# Nanobody substitutions against asparagine synthetase B

The target is asparagine synthetase B from Bacteroidota, and the sequence here may be one domain of it. The site consists mostly of loops, with a small contribution from strands.

Target sequence: MKRSKVLNLCMMLMFGIFVAFNAHAQETKASPPATASGKIGDATVTVNYSSPSVKGRTIWGELVPYGKVWRAGANEATTVTFDKDVMVEGEGLAAGTYSFYTIPGEDEWTVIFNKTAKQWGTQYDEKQDALRVQVTPREASSMNERLAYGVTDDALLLRWENLEVPISIQAK

The starting binder, a 116-residue nanobody: EVQLVESGGGLVQPGRSLTLSCAASGFKSIKLYMGWYRQAPGKQRELVAAIGSQITYYADSVKGRFTISRDNAKNSIYLQMNSLRPEDTALYYCAARHGVSMKQYWGQGTQVTVSS

The predicted pose of the binder on its target:
């Protein structure tokens, strides 16, 4: 191969690598990381999660089937950190960092705080559950293309598409 | 029992308009979350527009061209489709559910074909 053909091949390979890198970077941000934080009484509640998009899909009852554990996010497990002991839907939960999961129901959901905080989101082990509570979703105030958590003065909120899942939290 | 009946599909030229209608009957409540989905051949069904008690939603591909509306007295929704393009060709489905219930009901679909 002549030297000019080798140089042209290297330049085409560098251009191909550059294009592939840009495409790869876009794909790795499909469910970007996000953080939500707020205070409830004296307790600080912090949620770290990856935020998937609806992308025109049917979410509830299809992508997220009812009766199955769902990581309520993407990629690594969603974590919720409490810097003080709290009451969650009237049940006590010690300060700490928990992974967060749900079991969506047709009308009522189970919300799960799990002691194994750092894991890939599909590696749920129910034997490590610290707390399970029941919650009732409501219609969201707007369409949420990206899954989002929020912390109000008395609740942890999960919002995606047309639903909002409020989880009552009180400082002890 | 529960029925969703779509109408208004057809063959139209690019740039023209159509109105789809969906009448809901047999539901326990008039508080429905309703929407339009479409499925082109070889593609997944996609949400086009939705309307709830607080939500009005449009997919990016149809914003500014399509308008969803509701007539609560008739328990019906409409999709006004303006400036139609060949890529809007699809089978259009009405869907509905009681508020936030995960149980969703589907119509049989109405075909929209946009071609010269």
């Amino acid at each position: 191969m002549k030297r000019s053909k080798v140089l042209n091949l290297c330049m085409m390979l560098m251009f191909g690598i550059f294009v592939a890198f840009n495409a790869h970077a876009q794909e790795t941000k499909a469910s970007p990381p996000a953080t939500a934080s707020g205070k409830i009484g004296d307790a600080t509640v912090t949620v770290n999660y990856s935020s998937p998009s609806v992308k025109g899909r049917t979410i509830w009852g299809e992508l997220v089937p009812y009766g199955k554990v769902w990581r309520a996010g993407a990629n690594e497990a969603t974590t919720v950190t409490f810097d003080k002991d709290v009451m969650v839907e009237g049940e006590g939960l010690a300060a700490g960092t928990y992974s967060f999961y749900t079991i969506p129901g047709e009308d009522e959901w189970t919300v799960i705080f799990n002691k194994t905080a750092k894991q890939w989101g599909t590696q749920y082990d129910e034997k490590q559950d610290a707390l399970r509570v029941q919650v009732t979703p409501r219609e969201a105030s707007s369409m949420n293309e990206r899954l989002a958590y929020g912390v109000t003065d008395d609740a942890l909120l999960l919002r995606w598409e047309n639903l909002e899942v409020p989880i009552s939290i009180q400082a002890k | 029992e529960v029925q969703l009946v779509e109408s208004g599909g057809g063959l139209v030229q690019p740039g023209r308009s159509l109105t789809l209608s969906c009448a809901a009957s047999g539901f326990k409540s008039i508080k429905l979350y309703m929407g339009w989905y479409r499925q082109a051949p070889g593609k997944q069904r996609e949400l086009v527009a939705a309307i709830g008690s607080q939500i009005t939603y449009y997919a990016d591909s149809v914003k500014g061209r399509f308008t969803i509306s509701r007539d609560n007295a008739k328990n019906s929704i409409y999709l006004q489709m303006n400036s139609l393009r060949p890529e809007d060709t699809a089978l259009y489905y009405c869907a509905a559910r009681h508020g936030v219930s995960m149980k969703q009901y589907w119509g049989q679909g109405t075909q929209v074909t946009v071609s010269s």

Nothing here has been measured at the bench: structures and binding outcomes alike are computed. Numbering is sequential along each chain and follows no antibody scheme. Every substitution is in the binder, and each trial is compared with the working design, the best so far.

## Trial 1

Q: What do p.Val100Tyr and p.Met102Asn, both in CDR3, do to the starting design?

A: Predicted affinity falls. Before the change, Val100 rests against target Arg138, Glu139 and Leu163, while Met102 lies against target Trp60, Tyr66, Gly105 and Glu106, sharing a backbone hydrogen bond with the last. The variant cannot be placed reliably. A bulky ring may crowd position 100, or polar asparagine may suit the aromatic patch poorly.

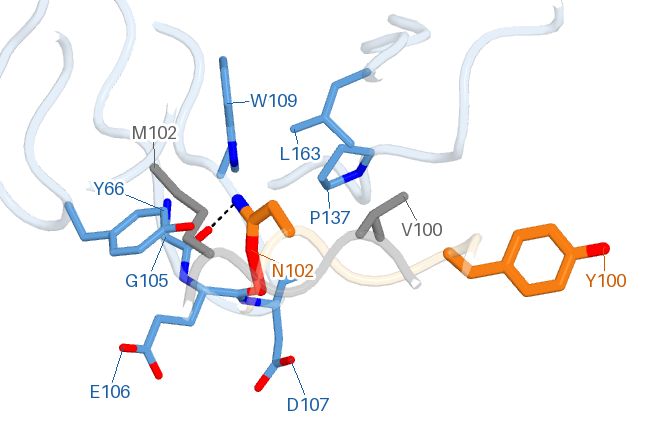
Binder p.Val100Tyr and p.Met102Asn near target Tyr66, Glu106 and Leu163, with old side chains gray, new ones orange and target residues blue. Each close-up shows one of several predicted models, with close polar atoms joined by dashes; the text follows the consensus of the predictions, so the two can differ.

## Trial 2

Q: How does p.Ile55Ser in CDR2 fare alongside p.Ser101Asn in CDR3?

A: The pair comes out behind in the prediction. Ile55 nestles among target Glu139, Ser142, Met143 and Asn162, whereas Ser101 only grazes target Glu106 and Asp107. The new contacts are uncertain. Serine offers much less nonpolar surface than isoleucine, a plausible cost, though Asn101 may contribute.

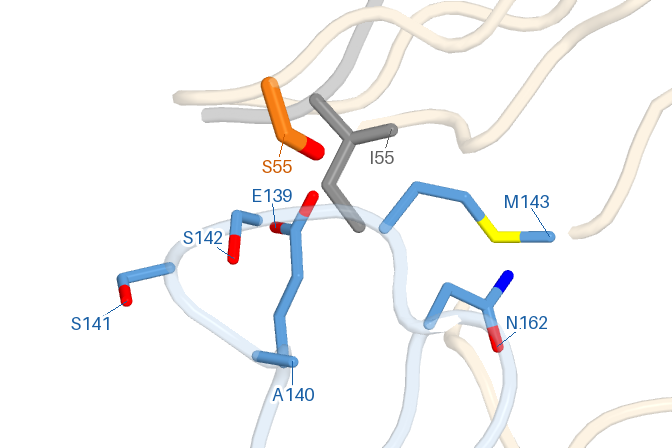
Binder p.Ile55Ser beside target Glu139, Ser142, Met143 and Asn162.

## Trial 3

Q: What follows from p.Tyr33Gly in CDR1 with p.Lys103Thr in CDR3?

A: The variant is less likely to bind, by the model. Tyr33 leans on target Asn162, and Lys103 has marginal contact with target Glu106. No dependable complex emerges afterward. Glycine removes the whole ring and loosens the backbone, so position 33 is the likelier cause, although it is not tested alone.

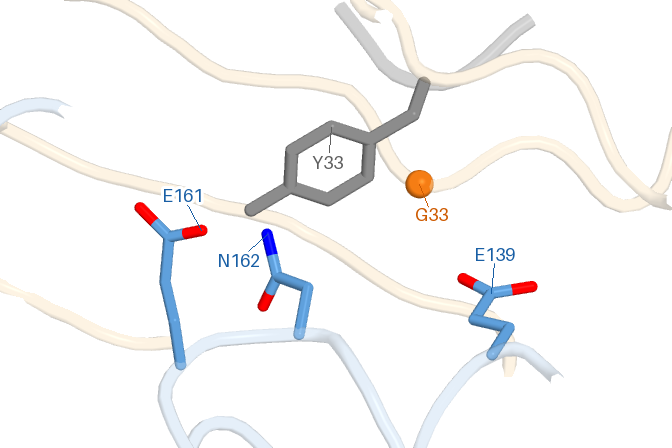
Binder p.Tyr33Gly near target Glu139, Glu161 and Asn162.

## Trial 4

Q: Where do p.Tyr33Lys and p.Ile55Gln leave the design?

A: They leave it behind in the prediction. Both original side chains meet target Asn162, and Ile55 also lies along the target loop carrying Met143. Flexible, polar replacements may fit that surface less snugly than a ring and a branched hydrocarbon, but the model cannot say where they settle.

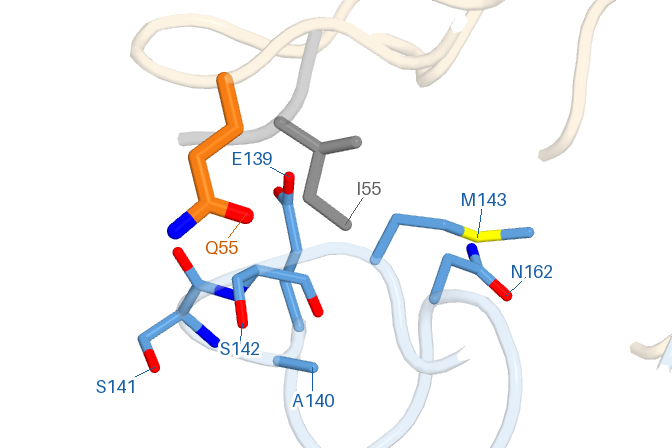
Binder p.Ile55Gln, overlaid on the earlier design's pose, near target Glu139, Met143 and Asn162.

## Trial 5

Q: What is the effect of p.Tyr33Phe combined with p.Ser53Gly in CDR2?

A: Predicted affinity drops. Ser53 hydrogen-bonds to target Glu139 through both backbone and side chain, and Tyr33 touches target Asn162. The variant's placement is unresolved. Phenylalanine keeps the ring, but each substitution removes a hydroxyl; either loss, or glycine's flexibility, could matter.

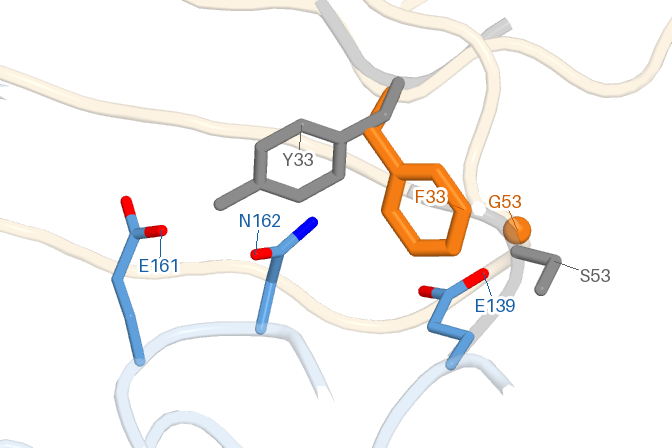
Binder p.Tyr33Phe and p.Ser53Gly, overlaid on the earlier pose, near target Glu139, Glu161 and Asn162.

## Trial 6

Q: How does p.Ser53Asp perform alone?

A: Predicted affinity rises, and this variant becomes the working design. Asp53 keeps the backbone hydrogen bond to target Glu139, loses serine's side-chain bond, and puts a negative charge near that glutamate. Like charges ordinarily repel, so these contacts do not explain the gain.

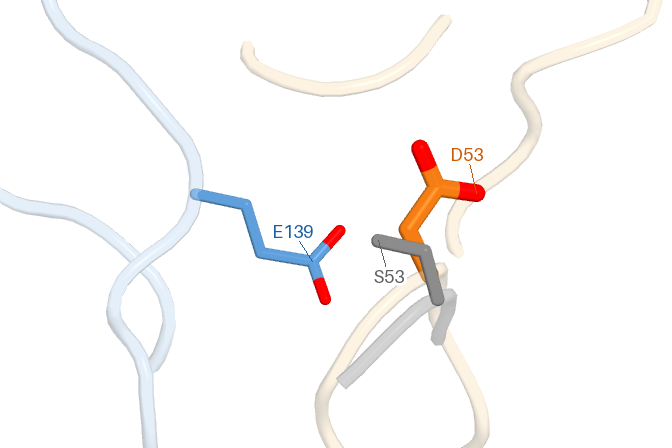
Binder p.Ser53Asp beside target Glu139.

## Trial 7

Q: What happens when the reversion p.Asp53Ser accompanies p.Arg97Thr in CDR3?

A: The variant comes out far behind in the prediction. Arg97 forms a salt bridge with target Glu161 and a hydrogen bond with target Asn162. No reliable arrangement is found for the variant, but short, neutral threonine presumably lacks arginine's reach. The reversion also undoes the previous gain, so Thr97 cannot take all the blame.

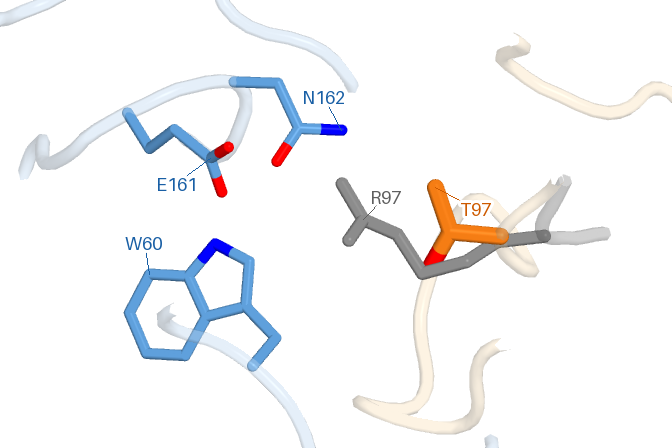
Binder p.Arg97Thr, overlaid on the earlier pose, near target Trp60, Glu161 and Asn162.

## Trial 8

Q: With Asp53 retained, what does p.Val100Phe do?

A: Predicted affinity falls steeply. In the working design, Val100 sits against target Pro137, Arg138 and Leu163; with phenylalanine, the model finds no convincing fit. Both side chains are hydrophobic, which suggests that size or shape is the difficulty. That reading also fits the tyrosine in trial 1.

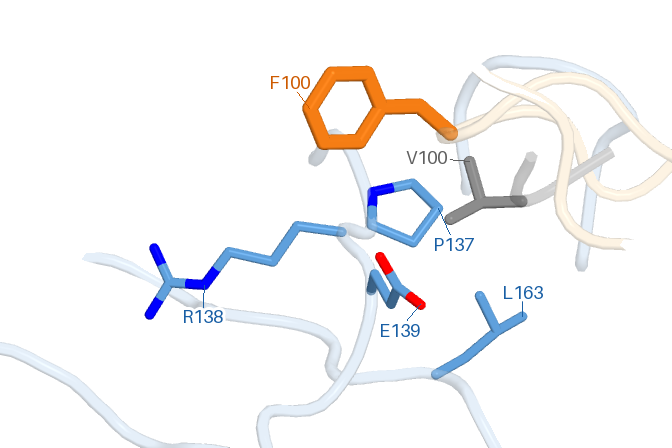
Binder p.Val100Phe among target Pro137, Arg138, Glu139 and Leu163.

## Trial 9

Q: How does the model judge p.Gly99Lys in CDR3?

A: The variant is far less likely to bind, by the model. Gly99 merely brushes target Asn162, and lysine's contacts are unknown, so lost contact explains little. The loop may need a backbone shape that glycine adopts easily, or lack room for a side chain.

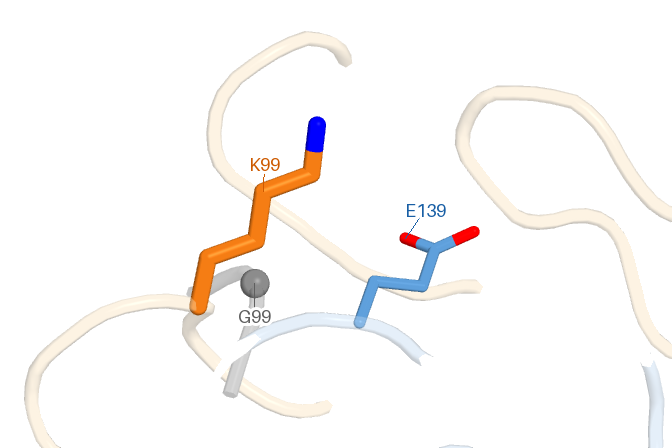
Binder p.Gly99Lys, overlaid on the earlier pose, near target Glu139.

## Trial 10

Q: What results from p.Tyr57Phe in CDR2 plus p.Gln104Tyr in CDR3?

A: A large fall in predicted affinity results. Tyr57 lies against target Met143, while Gln104 just reaches target Thr58. The new complex is too uncertain to interpret. Phenylalanine could in principle preserve the ring's contact with methionine, leaving the missing hydroxyl or the added bulk at 104 as possible causes.

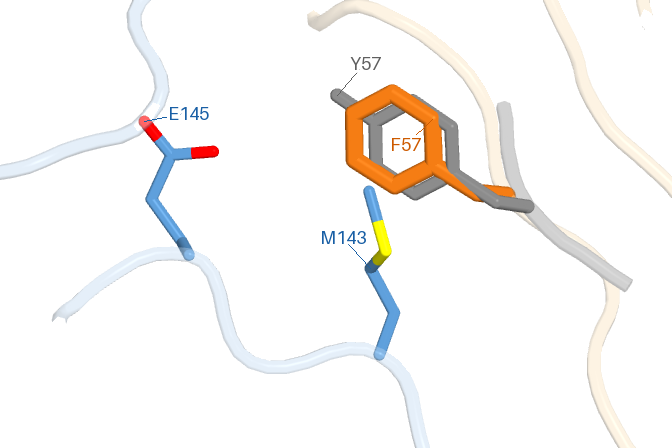
Binder p.Tyr57Phe near target Met143 and Glu145.

## Trial 11

Q: How does p.Gly99Pro compare with the working design?

A: It finishes far behind in the prediction. Glycine's light touch on target Asn162 gives way to an unresolved interface. Rigid proline and flexible lysine both fare badly here, suggesting that glycine's small size or backbone freedom matters to CDR3.

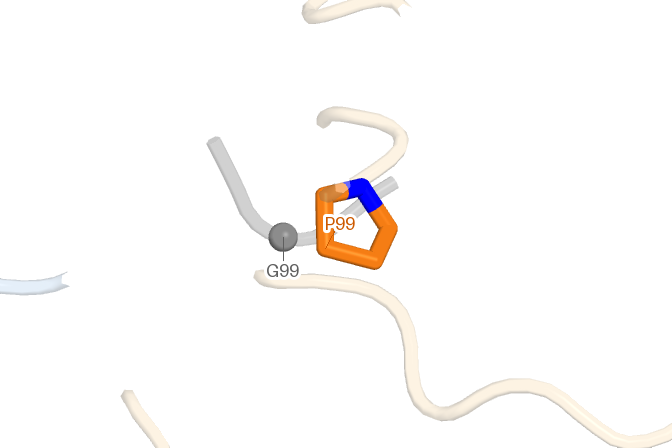
Binder p.Gly99Pro, overlaid on the earlier pose, with no target residue close enough to draw.

## Trial 12

Q: What do p.Ile55Tyr and p.Gln104Glu do together?

A: Predicted affinity drops sharply. Ile55 contacts target Glu139, Ser142, Met143 and Asn162, with a backbone hydrogen bond to Glu139; Gln104 skims target Thr58. The variant has no trustworthy placement. Taken with serine and glutamine, tyrosine suggests that position 55 favors isoleucine's shape and nonpolar character, though each came with a second substitution.

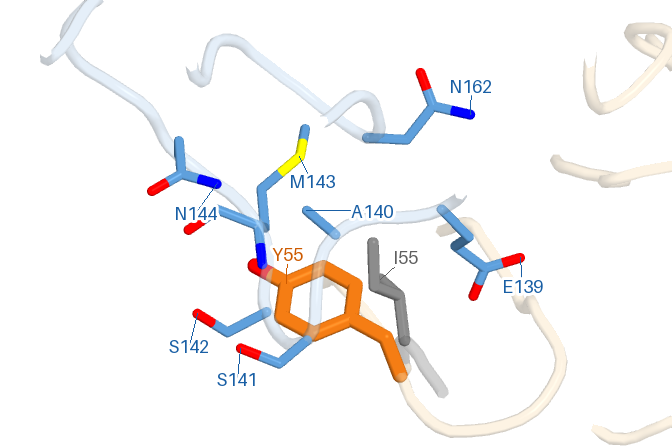
Binder p.Ile55Tyr, overlaid on the earlier pose, near target Glu139, Ser142, Met143 and Asn162.

## Trial 13

Q: What follows from p.His98Arg and p.Met102Ala, both in CDR3?

A: The pair comes out far ahead in the prediction, and both join Asp53 in the working design. Neither histidine nor arginine at 98 holds a lasting target contact. Met102 lies against target Trp60, Val64, Tyr66 and Pro104, whereas Ala102 makes a backbone hydrogen bond to Tyr66.

Elsewhere, binder Tyr33 gains contact with target Glu139, and target Ala140 picks up a hydrogen bond from binder Gln54 to its backbone and a contact with binder Ile55. Binder Arg97 loses its salt bridge to target Glu161 and its hydrogen bond to target Asn162. A small methyl side chain at 102 may let the interface settle differently, but neither substitution can be credited alone.

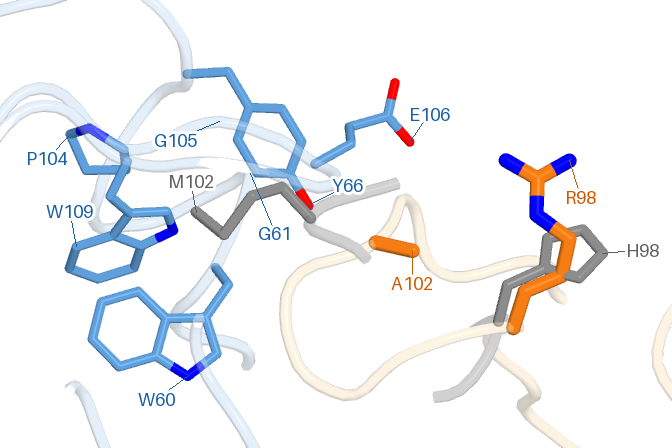
Binder p.Met102Ala and p.His98Arg, shown with target Trp60, Tyr66, Pro104 and Glu106.

## Trial 14

Q: How does p.Gln54Thr in CDR2 fare with p.Val100Arg?

A: By the model, the variant is much less likely to bind. Gln54 hydrogen-bonds to target Glu139 and Ala140 and touches Ser141. Val100 fits against target Arg138, Glu139 and Leu163, and its backbone bonds to target Asn162. The replacements' contacts cannot be assigned. Threonine may be too short for glutamine's bonds, while arginine, like the rings tried at 100, may be too large.

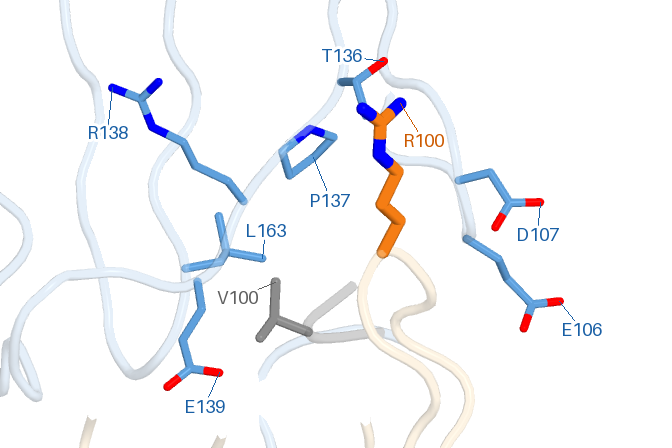
Binder p.Val100Arg, overlaid on the earlier pose, near target Pro137, Arg138, Glu139 and Leu163.

## Trial 15

Q: What is the effect of p.Asp53Glu and p.Tyr58Ile, both in CDR2?

A: Predicted affinity rises, and the working design keeps both. Like aspartate, Glu53 makes a backbone hydrogen bond to target Glu139 and sits near its negative charge. Position 58 has no persistent target contact before or after. Binder Arg97 gains a hydrogen bond to the backbone of target Trp60, perhaps through an indirect adjustment. The local contacts neither explain the gain nor show which substitution supplies it.

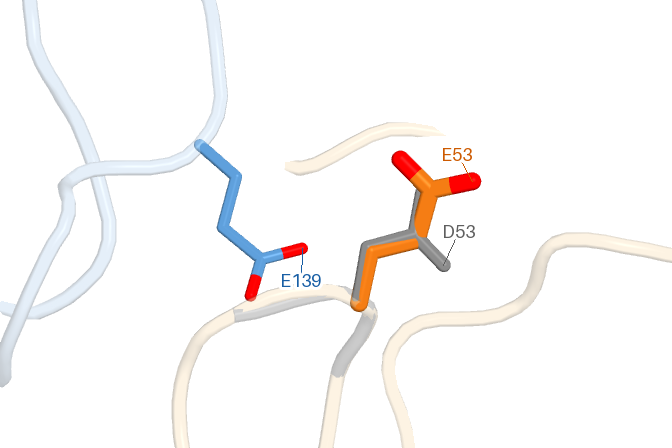
Binder p.Asp53Glu beside target Glu139.

## What the predictions favor

The best design overall comes from trial 15. It carries p.Ser53Glu, p.Tyr58Ile, p.His98Arg and p.Met102Ala, has a confidently modelled interface, and comes out far ahead of the start in the prediction.

Final sequence: EVQLVESGGGLVQPGRSLTLSCAASGFKSIKLYMGWYRQAPGKQRELVAAIGEQITYIADSVKGRFTISRDNAKNSIYLQMNSLRPEDTALYYCAARRGVSAKQYWGQGTQVTVSS

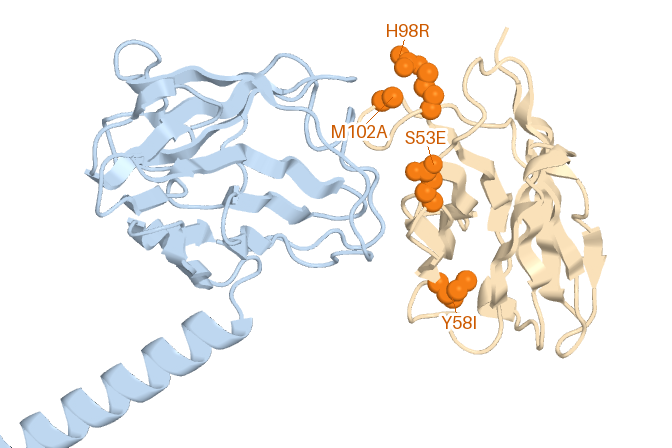
The whole final complex, with the target pale blue, the binder pale orange and side chains that differ from the start as orange spheres.

The predictions favor a CDR2 that follows the target loop from Glu139 to Met143, using a hydrogen-bonding glutamine at binder position 54, a branched hydrophobic residue at 55 and tyrosine at 57. Binder Tyr33 adds a ring against target Glu139 and Asn162. An acidic residue is favored at 53, despite the like charge nearby.

In CDR3, they favor glycine at 99, compact valine at 100 and a long arginine at 97, whose salt bridge appears dispensable. Binder Ser101, Ala102 and Lys103 make backbone hydrogen bonds to target Tyr66, the latter two also to Glu106, while the serine bonds to target Gly105 and Trp109. Binder Ala102 is supported only together with Arg98, and Ile58 only together with Glu53.

The clearest things to avoid, by the model, are lysine or proline at 99 and bulk at 100. Replacing binder Tyr33, Gln54, Ile55, Tyr57 or Arg97 also looks unfavorable, though that evidence comes entirely from paired substitutions.